Substitutions in an antibody Fv against SdhE

The target is the FAD assembly factor SdhE from Hyphomicrobiales.

Target sequence: MNMRDCNVTTPADRDSTPADESRRRKLGFRCWHRGTREMDLLLGRFADANLAAMSDAEVAELERLVEAPDPELFGWIAGTRPVPANYDTPMLAAIRDFHRRHPVSGAI

Starting Fv, with each chain numbered sequentially: VH: QVQLQQSGAELVRPGASVTLSCKASGYTSDIPEIHWVKQTPVHGLEWIGTIDLEHGLTAYNQKFKGKAILTAGKSSSTAYMELRSLTSEDSAVYYCTGGRRGFAYWGQGTLVTVSA VL: DVVMTQTPLSLPVSLGDQASISCRSSQSLVDNFGITWLHWYLQKPGQSPNLLIYKASNRYSGVPDRFSGSGSGTDFTLKISRVEAEDLGVYFCSQDRFRPITFGGGTKLEIK

The two are predicted to dock like this:
């Protein structure tokens, strides 16, 4: 039997297991259920647009980022607070770029 | 249109538990989450928490953690709220509600009366 | 928790009167994007609340244009230009800028 004909998901499919799907759903929910509505909109809108396409490494980086306190995280995304070196990552840059391209104030 | 249909009134004794239900029907993409709200004359309207029907993920008002437990049946489009260790302070009308533009959709409310 | 204070608690009117209801929040409800997270509901006797106004000034679908909302920051007003019998009930403001979501104590609009 040729192992290439297995109907198991491909190695590149990061949503191939129930645990992977559950992890991403929990992360998306956490992004939308912050202490303030502006943090919901900053993290939740980004997650809705990008989370399904993230690699496992990117998911892990976002999980770590959302553990930061909301006032700090808001300041880093908005550019009103200096970013600590351990949070100065491609993920944070991606969130900033997303909001530059898709500003919240344009939403009705 | 979305409709939220709640279960009937409950008369229960102190110390017991009760489970209320809220069935969503119609164009449910307009309500990604079901919220629960308590209404009493003394405290008015109080937000209890929310549940996403698709995956059963929850967020709570800290005041109601441990008192209320939210669950969902995805296949039946039904949200459930269990109220535990009932006291007279739990006597209220409980609403389920939702919407993307404030709470546009409300259930009819379920009266819970806790009486010895 | 954000405290929502409504005045008056009771507002007796005659049909056809203008009515004005105030809501004040303990925190600004205007977020850093300029969005105002204040909503108005009417609960008619024996009914569930119904959404009237969302985001301070937007009438929800089917709400008559005699209802208008205004205000910014911490001070908000709901106006009814000509009260009709179907407008009677308890009006609540609500904020969802901050969790937990909180409501005002209500203003009862009733006939003199």
């Amino acid at each position: 039997m040729n192992m290439r004909d297995c109907n198991v998901t491909t190695p590149a499919d990061r949503d191939s297991t129930p645990a992977d799907e559950s992890r991403r759903r929990k992360l998306g929910f956490r992004c939308w259920h912050r202490g303030t509505r502006e943090m919901d909109l900053l993290l939740g809108r980004f997650a809705d647009a990008n989370l399904a396409a993230m690699s496992d490494a990117e998911v892990a980086e976002l999980e770590r980022l959302v553990e930061a306190p909301d006032p700090e995280l808001f300041g880093w995304i908005a550019g009103t607070r200096p970013v600590p070196a351990n949070y100065d990552t491609p993920m944070l840059a991606a969130i900033r770029d997303f909001h530059r391209r898709h500003p919240v104030s344009g939403a009705i | 249109q979305v409709q939220l249909q709640q279960s009937g009134a409950e008369l229960v004794r102190p110390g017991a538990s009760v489970t209320l239900s809220c069935k969503a029907s119609g164009y449910t993409s307009d309500i990604p989450e079901i919220h629960w709200v308590k209404q009493t004359p003394v405290h008015g309207l109080e937000w209890i928490g929310t549940i996403d029907l698709e995956h059963g993920l929850t967020a709570y008002n800290q005041k109601f953690k441990g008192k209320a437990i939210l669950t969902a049946g995805k296949s039946s489009s039904t949200a459930y709220m269990e109220l535990r260790s009932l006291t007279s302070e739990d006597s209220a009308v409980y609403y389920c509600t939702g919407g993307r533009r404030g709470f546009a959709y409300w259930g009819q409310g379920t009266l819970v009366t806790v009486s010895a | 928790d954000v405290v929502m204070t409504q005045t008056p608690l009771s507002l007796p009117v005659s049909l056809g009167d203008q009515a004005s209801i105030s809501c004040r929040s303990s925190q600004s409800l205007v977020d850093n994007f300029g969005i105002t997270w204040l909503h108005w509901y009417l609960q008619k006797p024996g009914q569930s609340p119904n959404l009237l106004i969302y985001k301070a000034s937007n009438r929800y679908s089917g709400v008559p244009d005699r209802f208008s909302g205004s205000g910014s920051g911490t001070d908000f007003t709901l106006k009814i230009s000509r009260v009709e019998a179907e407008d009677l009930g308890v009006y609540f403001c609500s904020q969802d800028r901050f969790r937990p979501i909180t409501f005002g104590g209500g203003t009862k609009l009733e006939i003199k």

All structures and binding outcomes here are computed predictions, and none has been checked by experiment.

Q: Suppose we introduce VH D52H, H55Y and T58A together with VL R99K. What happens to binding?

A: Predicted binding increases, and this design becomes the running best. In CDR-L3, VL Arg99 forms a salt bridge with target Asp40 but also lies near the positive target Arg37. Lysine keeps the bridge and a backbone hydrogen bond with target Gly35 while shedding that like-charge pairing, along with contacts to target His33 and Arg34. In CDR-H2, VH His52 still rests against target Phe29, VH Ala58 still grazes it, and VH Tyr55 keeps the packing on target Arg25 without the hydrogen bond. VL Lys55 also loses its hydrogen bond to target Ile108. Reduced repulsion may outweigh these losses, but no one substitution can take the credit.

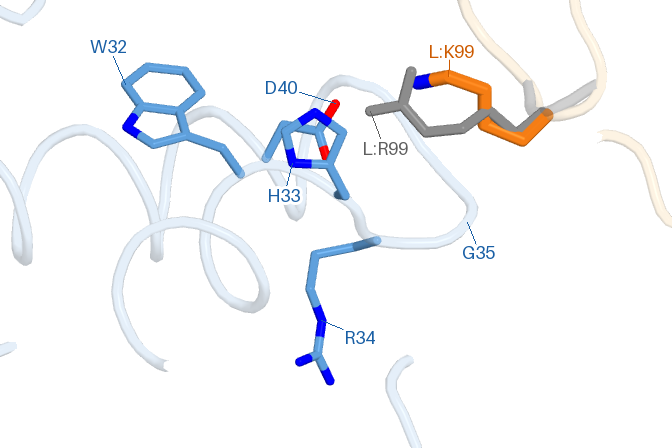
VL R99K with target Trp32, His33, Arg34, Gly35 and Asp40, showing the old side chain in gray, the new one in orange and the target's residues in blue. The close-ups each come from a single predicted structure, whose polar contacts are dashed; only those that persist from model to model count as bonds in the text.

Q: Would VH T50H likely compromise the binder's hold on the target?

A: Yes, the predicted hold is far weaker, so VH Thr50 stays. This CDR-H2 threonine only brushes target His33. With histidine there is no reliable bound arrangement from which to read contacts, though one possibility is that the ring has too little room.

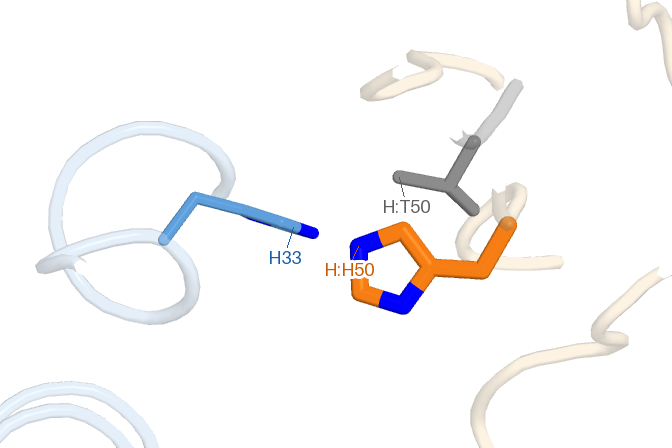
VH T50H beside target His33.

Q: If you tried VL R97K, what outcome for binding would you anticipate?

A: A large predicted decline, and the substitution is dropped. VL Arg97 in CDR-L3 makes a backbone-to-backbone hydrogen bond with target Arg37 and a salt bridge with target Glu38. Lysine retains only the backbone bond, and the binder shifts. New contacts, from VH Tyr55 to target Phe29 and Asp48 and from VL Phe33 to target Phe74, do not compensate. Positive charge alone seems insufficient here, and arginine's reach and broad guanidinium group probably matter.

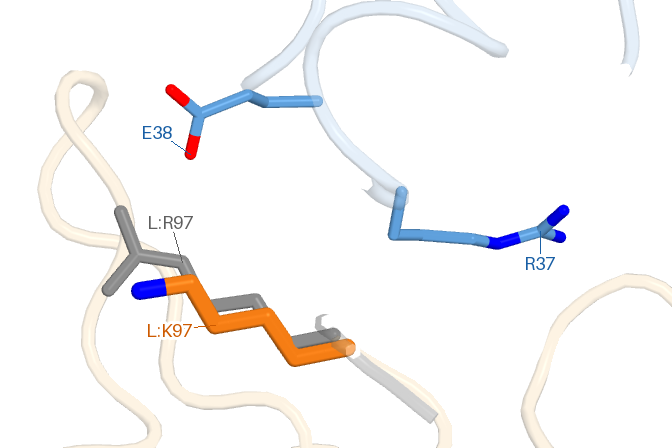
VL R97K with target Arg37 and Glu38.

Q: This step combines VH S29D, H52D and Y55S with VL N32L. What happens to binding?

A: Predicted binding decreases, so none is carried forward. VH position 29 has no lasting target contact either way, while VH Asp52 and Ser55 still meet target Phe29 and Arg25, respectively. In CDR-L1, VL Leu32 keeps the asparagine's contact with target Phe74 and adds target Glu38. Elsewhere, VL Asp96 and Lys99 gain contacts with target Arg37 and Gly35, and VH Ala59 leaves target His33. Replacing CDR-H2 rings with small polar groups may thin the packing, but the effects cannot be separated.

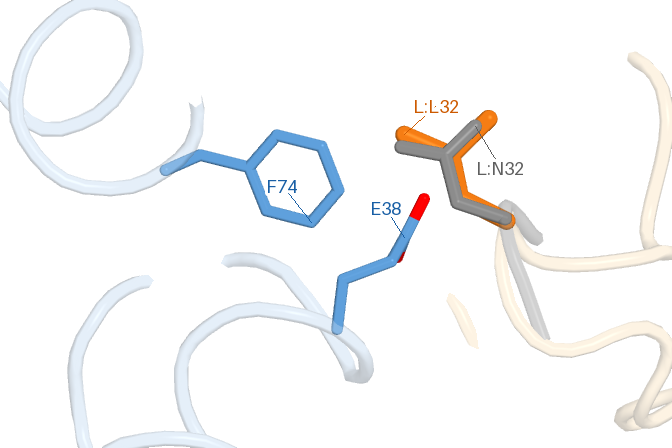
VL N32L with target Glu38 and Phe74.

Q: Is VH R100L likely to loosen the binder's hold?

A: Yes, the modelled hold weakens, and the arginine is retained. VH Arg100 in CDR-H3 has no consistent target contact, and leucine merely skims target Arg37 and Ile108. These contacts do not explain the decline.

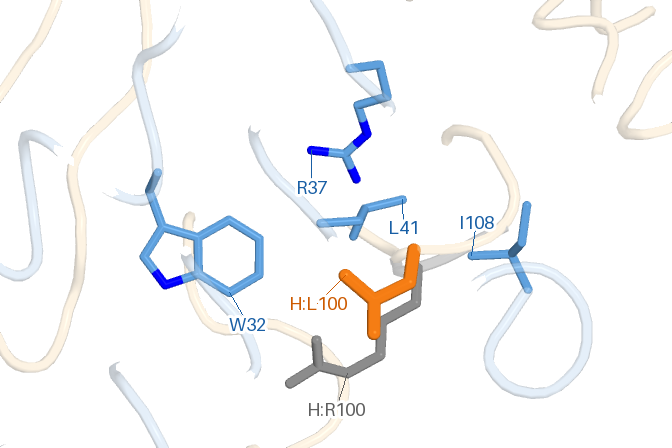
VH R100L, with the old binder laid onto the new pose, near target Trp32, Arg37, Leu41 and Ile108.

Q: What would you anticipate from VH H52P, Y55W and R100K combined with VL N32T?

A: A steep decline in predicted binding, leaving the running best unchanged. VH Pro52 still lies against target Phe29, and VH Trp55 reaches that ring as well as target Arg25. VH Lys100, like the arginine, finds no steady partner, and VL Thr32 preserves the contact with target Phe74. Nothing in these contacts accounts for the loss. Proline might strain CDR-H2, but it is not tested alone.

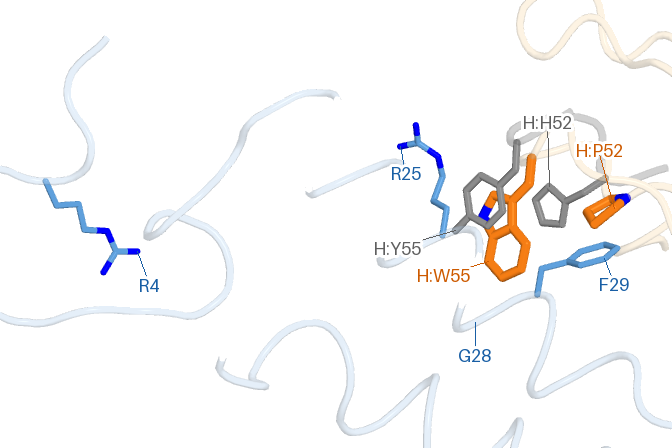
VH Y55W and H52P with target Arg4, Arg25, Gly28 and Phe29.

Q: Suppose we introduce VH R101I. What happens to binding?

A: Predicted binding increases, and the substitution joins the running best. VH Arg101 in CDR-H3 makes no stable target contact, whereas isoleucine lightly touches target Ile108. More changes around it: VL Lys55 now packs against target Ile108 and regains the hydrogen bond to its backbone, and the backbone of VH Arg100 bonds to target Arg37. A compact hydrophobic side chain plausibly lets the target's last residue settle against the binder, so the benefit may be largely indirect.

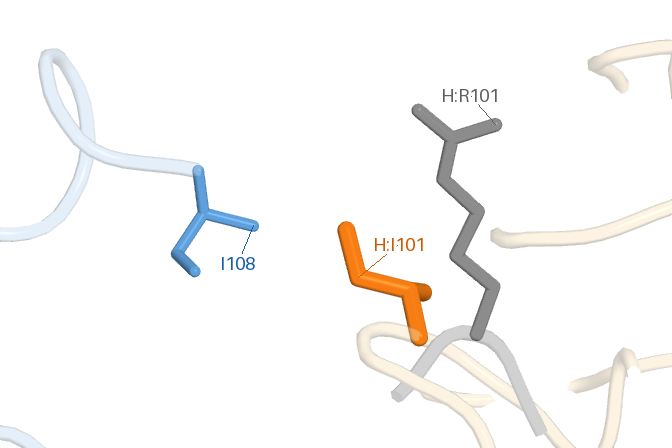
VH R101I beside target Ile108.

Q: Would VH S29P likely compromise the hold on the target?

A: Unlikely; the predicted hold stays about the same, and VH Ser29 is kept. Neither side chain steadily engages the target from this CDR-H1 position, which may be why the substitution matters so little.

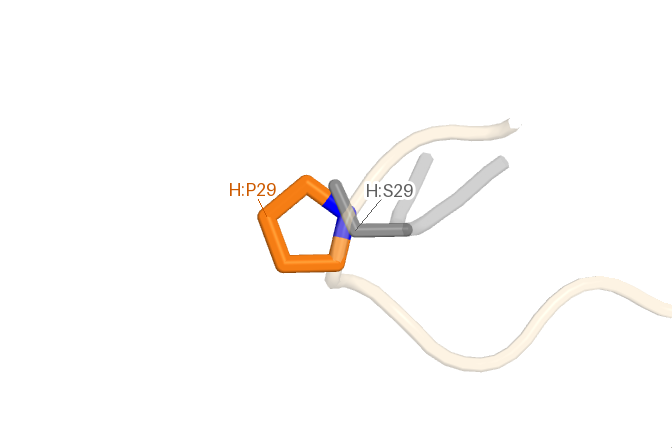
VH S29P, with no target residue close enough to be drawn.

Q: If you tried VH E33Y, what outcome would you expect?

A: A large decline in computed binding, so the glutamate stays. VH Glu33 in CDR-H1 hydrogen-bonds to target His33. Tyrosine trades that bond for packing against target Phe29 and His33. The histidine appears better served by a carboxylate partner than by a bulky ring.

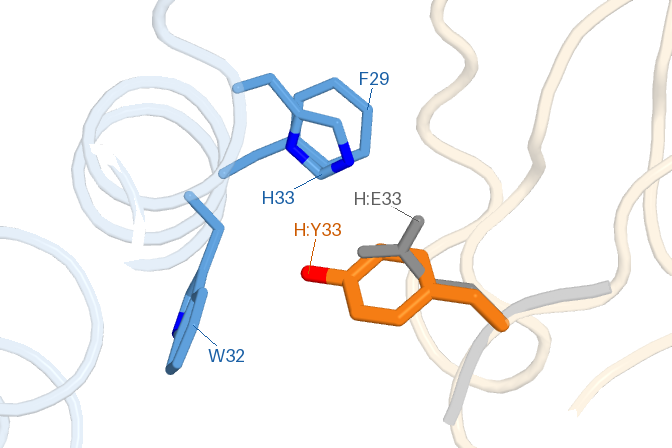
VH E33Y with target Phe29, Trp32 and His33.

Q: This step introduces VL W37V. What happens to binding?

A: Predicted binding decreases, and the running best stands. Although it is a framework residue, VL Trp37 lies against target Arg37, Leu41 and Ile108. Valine reaches only the arginine. The bond from the VH Arg100 backbone to target Arg37 also disappears, while VL Asn32 gains a hydrogen bond to target Glu38. The broad indole probably covers hydrophobic surface that valine is too small to span.

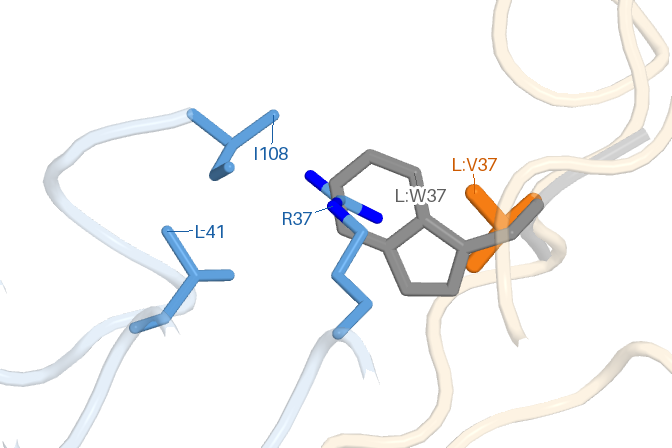
VL W37V with target Arg37, Leu41 and Ile108.

Q: Would VL N32P likely weaken the binder's hold?

A: Unlikely; the hold is predicted to tighten, and proline enters the running best. VL Asn32 packs against target Phe74, and proline meets both that ring and target Glu38. Leucine makes the same contacts in an earlier design that fares worse, but its accompanying substitutions obscure the comparison. Proline may help through the added packing, by stiffening CDR-L1, or both.

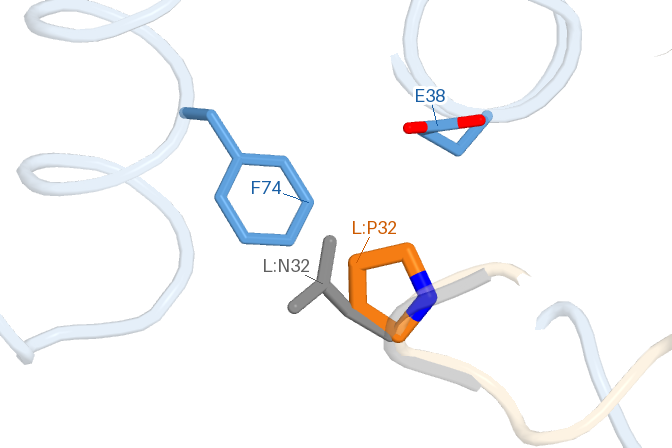
VL N32P with target Glu38 and Phe74.

Q: What outcome for binding would you anticipate from VL D31E?

A: Essentially no predicted change, so VL Asp31 remains. Either acid at this CDR-L1 position presses against target Glu38, placing negative charges close together. Lengthening the side chain presumably leaves that repulsion much as it is.

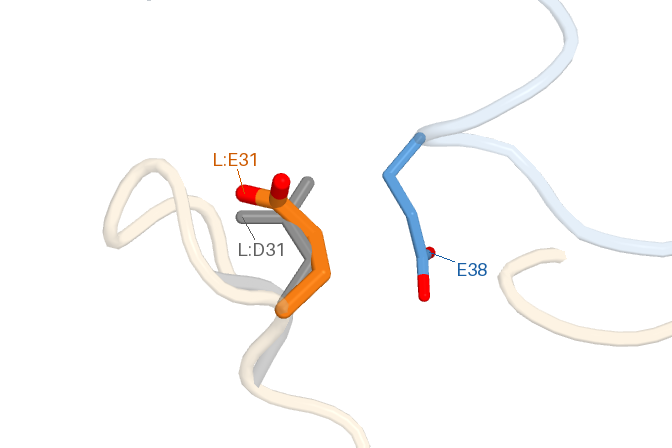
VL D31E beside target Glu38.

Q: Suppose we introduce VL F33W. What happens to binding?

A: Predicted binding stays about level, and the substitution is not adopted. VL Phe33 in CDR-L1 sits against target Glu38, Leu42 and Val104. Tryptophan keeps these and adds target Leu41 and Phe74, while VH Leu57 picks up target Arg25. The extra contacts bring no clear benefit, perhaps because phenylalanine already covers the useful part of this largely hydrophobic patch.

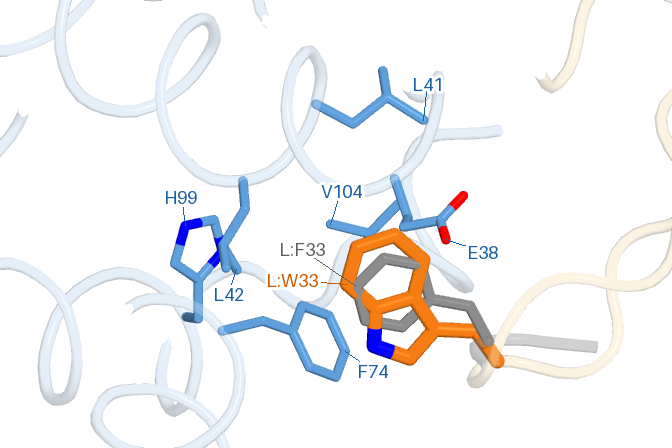
VL F33W with target Glu38, Leu41, Leu42, Phe74, His99 and Val104.

Q: Is VH A58L likely to compromise the hold on the target?

A: Yes, the modelled hold is much weaker, and VH Ala58 is retained. Both side chains only graze target Phe29, but their CDR-H2 neighbours suffer. VH Ala59 loses its packing against target Phe29 and His33, and VH Glu54 loses the salt bridge it makes with target Arg25 in the running best. Leucine may displace the loop, which would explain how a marginal position has so large an effect.

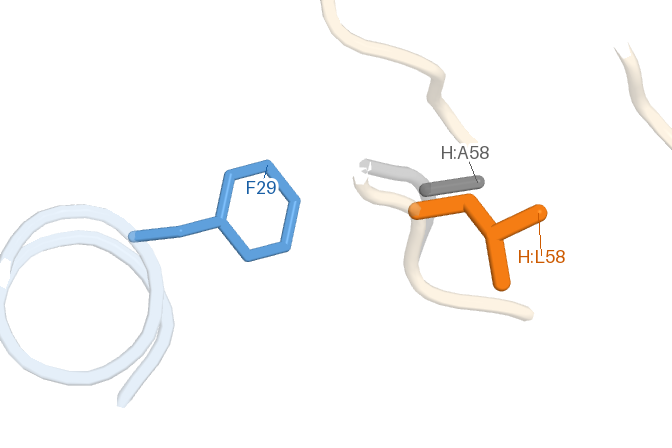
VH A58L beside target Phe29.

Q: If you tried VL R97E, what would you expect for binding?

A: A predicted decline, so VL Arg97 stays. The backbone bond with target Arg37 survives, but the salt bridge to target Glu38 gives way to a pairing of negative charges. The bridge from VH Glu54 to target Arg25 also goes, while VH Ile101 and VL Phe33 gain packing against target Ile108 and Phe74, respectively. Since lysine and glutamate both lose the bridge to target Glu38, its loss is the likeliest shared cause.

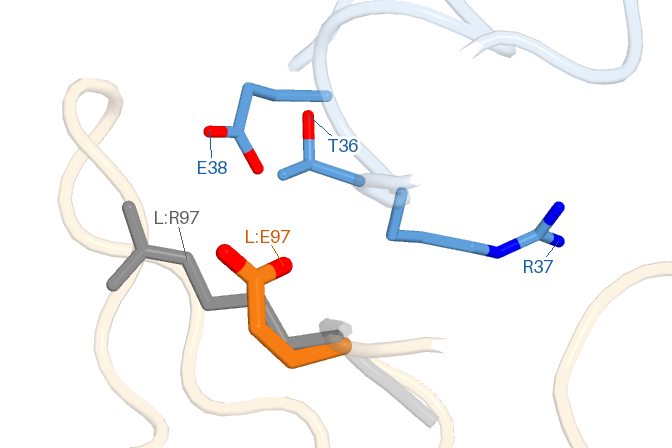
VL R97E with target Thr36, Arg37 and Glu38.

Q: This step introduces VL D96T. What happens to binding?

A: Predicted binding stays roughly put, and VL Asp96 is kept. Both residues make only glancing contact with target Arg37 from CDR-L3. VH Glu54 loses its bridge to target Arg25 and VL Lys99 its packing against target Gly35, which suggests that neither contact is essential.

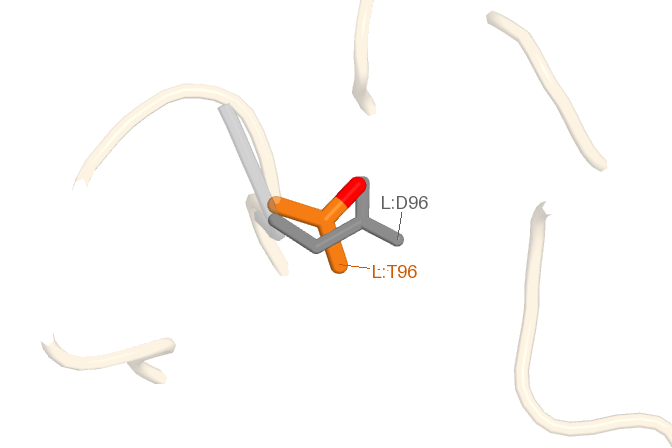
VL D96T, with no target residue near enough to be drawn.

Q: Would VL F98M likely loosen the binder's hold?

A: Unlikely; the computed hold is about the same, and the running best is unchanged. VL Phe98 in CDR-L3 rests on target Thr36, whereas methionine just brushes target Gly35 and Thr36. The ring's packing therefore seems to contribute little.

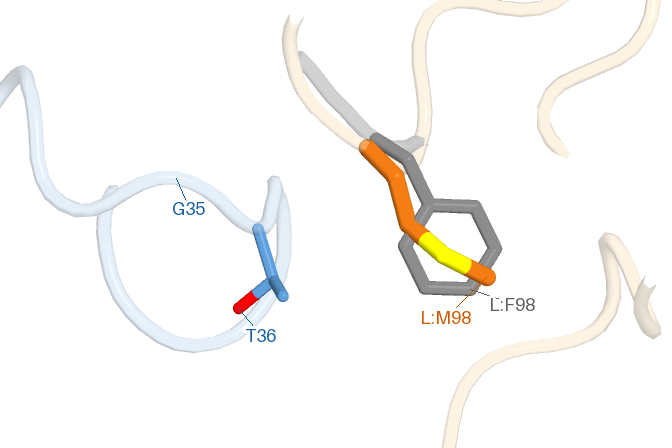
VL F98M with target Gly35 and Thr36.

The best design overall carries VH D52H, H55Y, T58A and R101I with VL N32P and R99K. Its interface is modelled with confidence, and it is predicted to bind far better than the starting Fv.

Final sequence: VH: QVQLQQSGAELVRPGASVTLSCKASGYTSDIPEIHWVKQTPVHGLEWIGTIHLEYGLAAYNQKFKGKAILTAGKSSSTAYMELRSLTSEDSAVYYCTGGRIGFAYWGQGTLVTVSA VL: DVVMTQTPLSLPVSLGDQASISCRSSQSLVDPFGITWLHWYLQKPGQSPNLLIYKASNRYSGVPDRFSGSGSGTDFTLKISRVEAEDLGVYFCSQDRFKPITFGGGTKLEIK

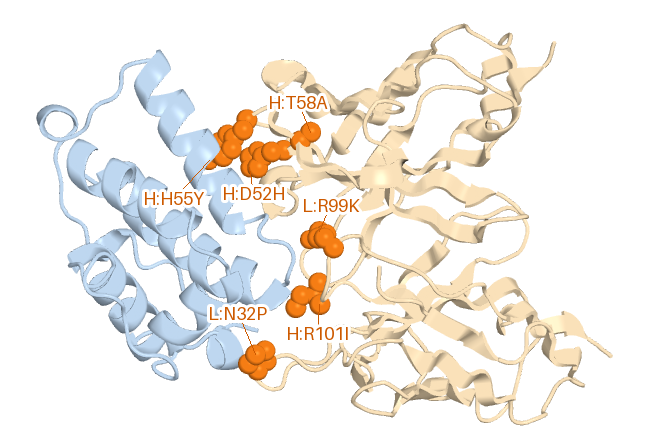
The whole final complex, with the target in pale blue, the binder in pale orange and the side chains that differ from the start as orange spheres.

Against this target, the predictions favor a CDR-L3 that pairs its backbone with target Gly35 and Arg37 and offers salt bridges from VL Arg97 to target Glu38 and from VL Lys99 to target Asp40. They favor aromatic cover over target Leu41, Leu42, Val104 and Ile108, supplied by VL Trp37 and either phenylalanine or tryptophan at VL 33. Proline suits VL 32 beside target Phe74, and isoleucine suits VH 101 near target Ile108. Around target Arg25, Phe29 and His33, the preferred design has a hydrogen-bonding VH Glu33 and packing from VH His52, Tyr55, Leu57 and Ala59, although those CDR-H2 residues are not tested singly.

The predictions argue against lysine or glutamate at VL 97, a side chain as small as valine at VL 37, and leucine at VH 100. They also strongly disfavor the bulkier residues tried near target Phe29 and His33 at VH 33, 50 and 58, where glutamate, threonine and alanine, respectively, fare much better.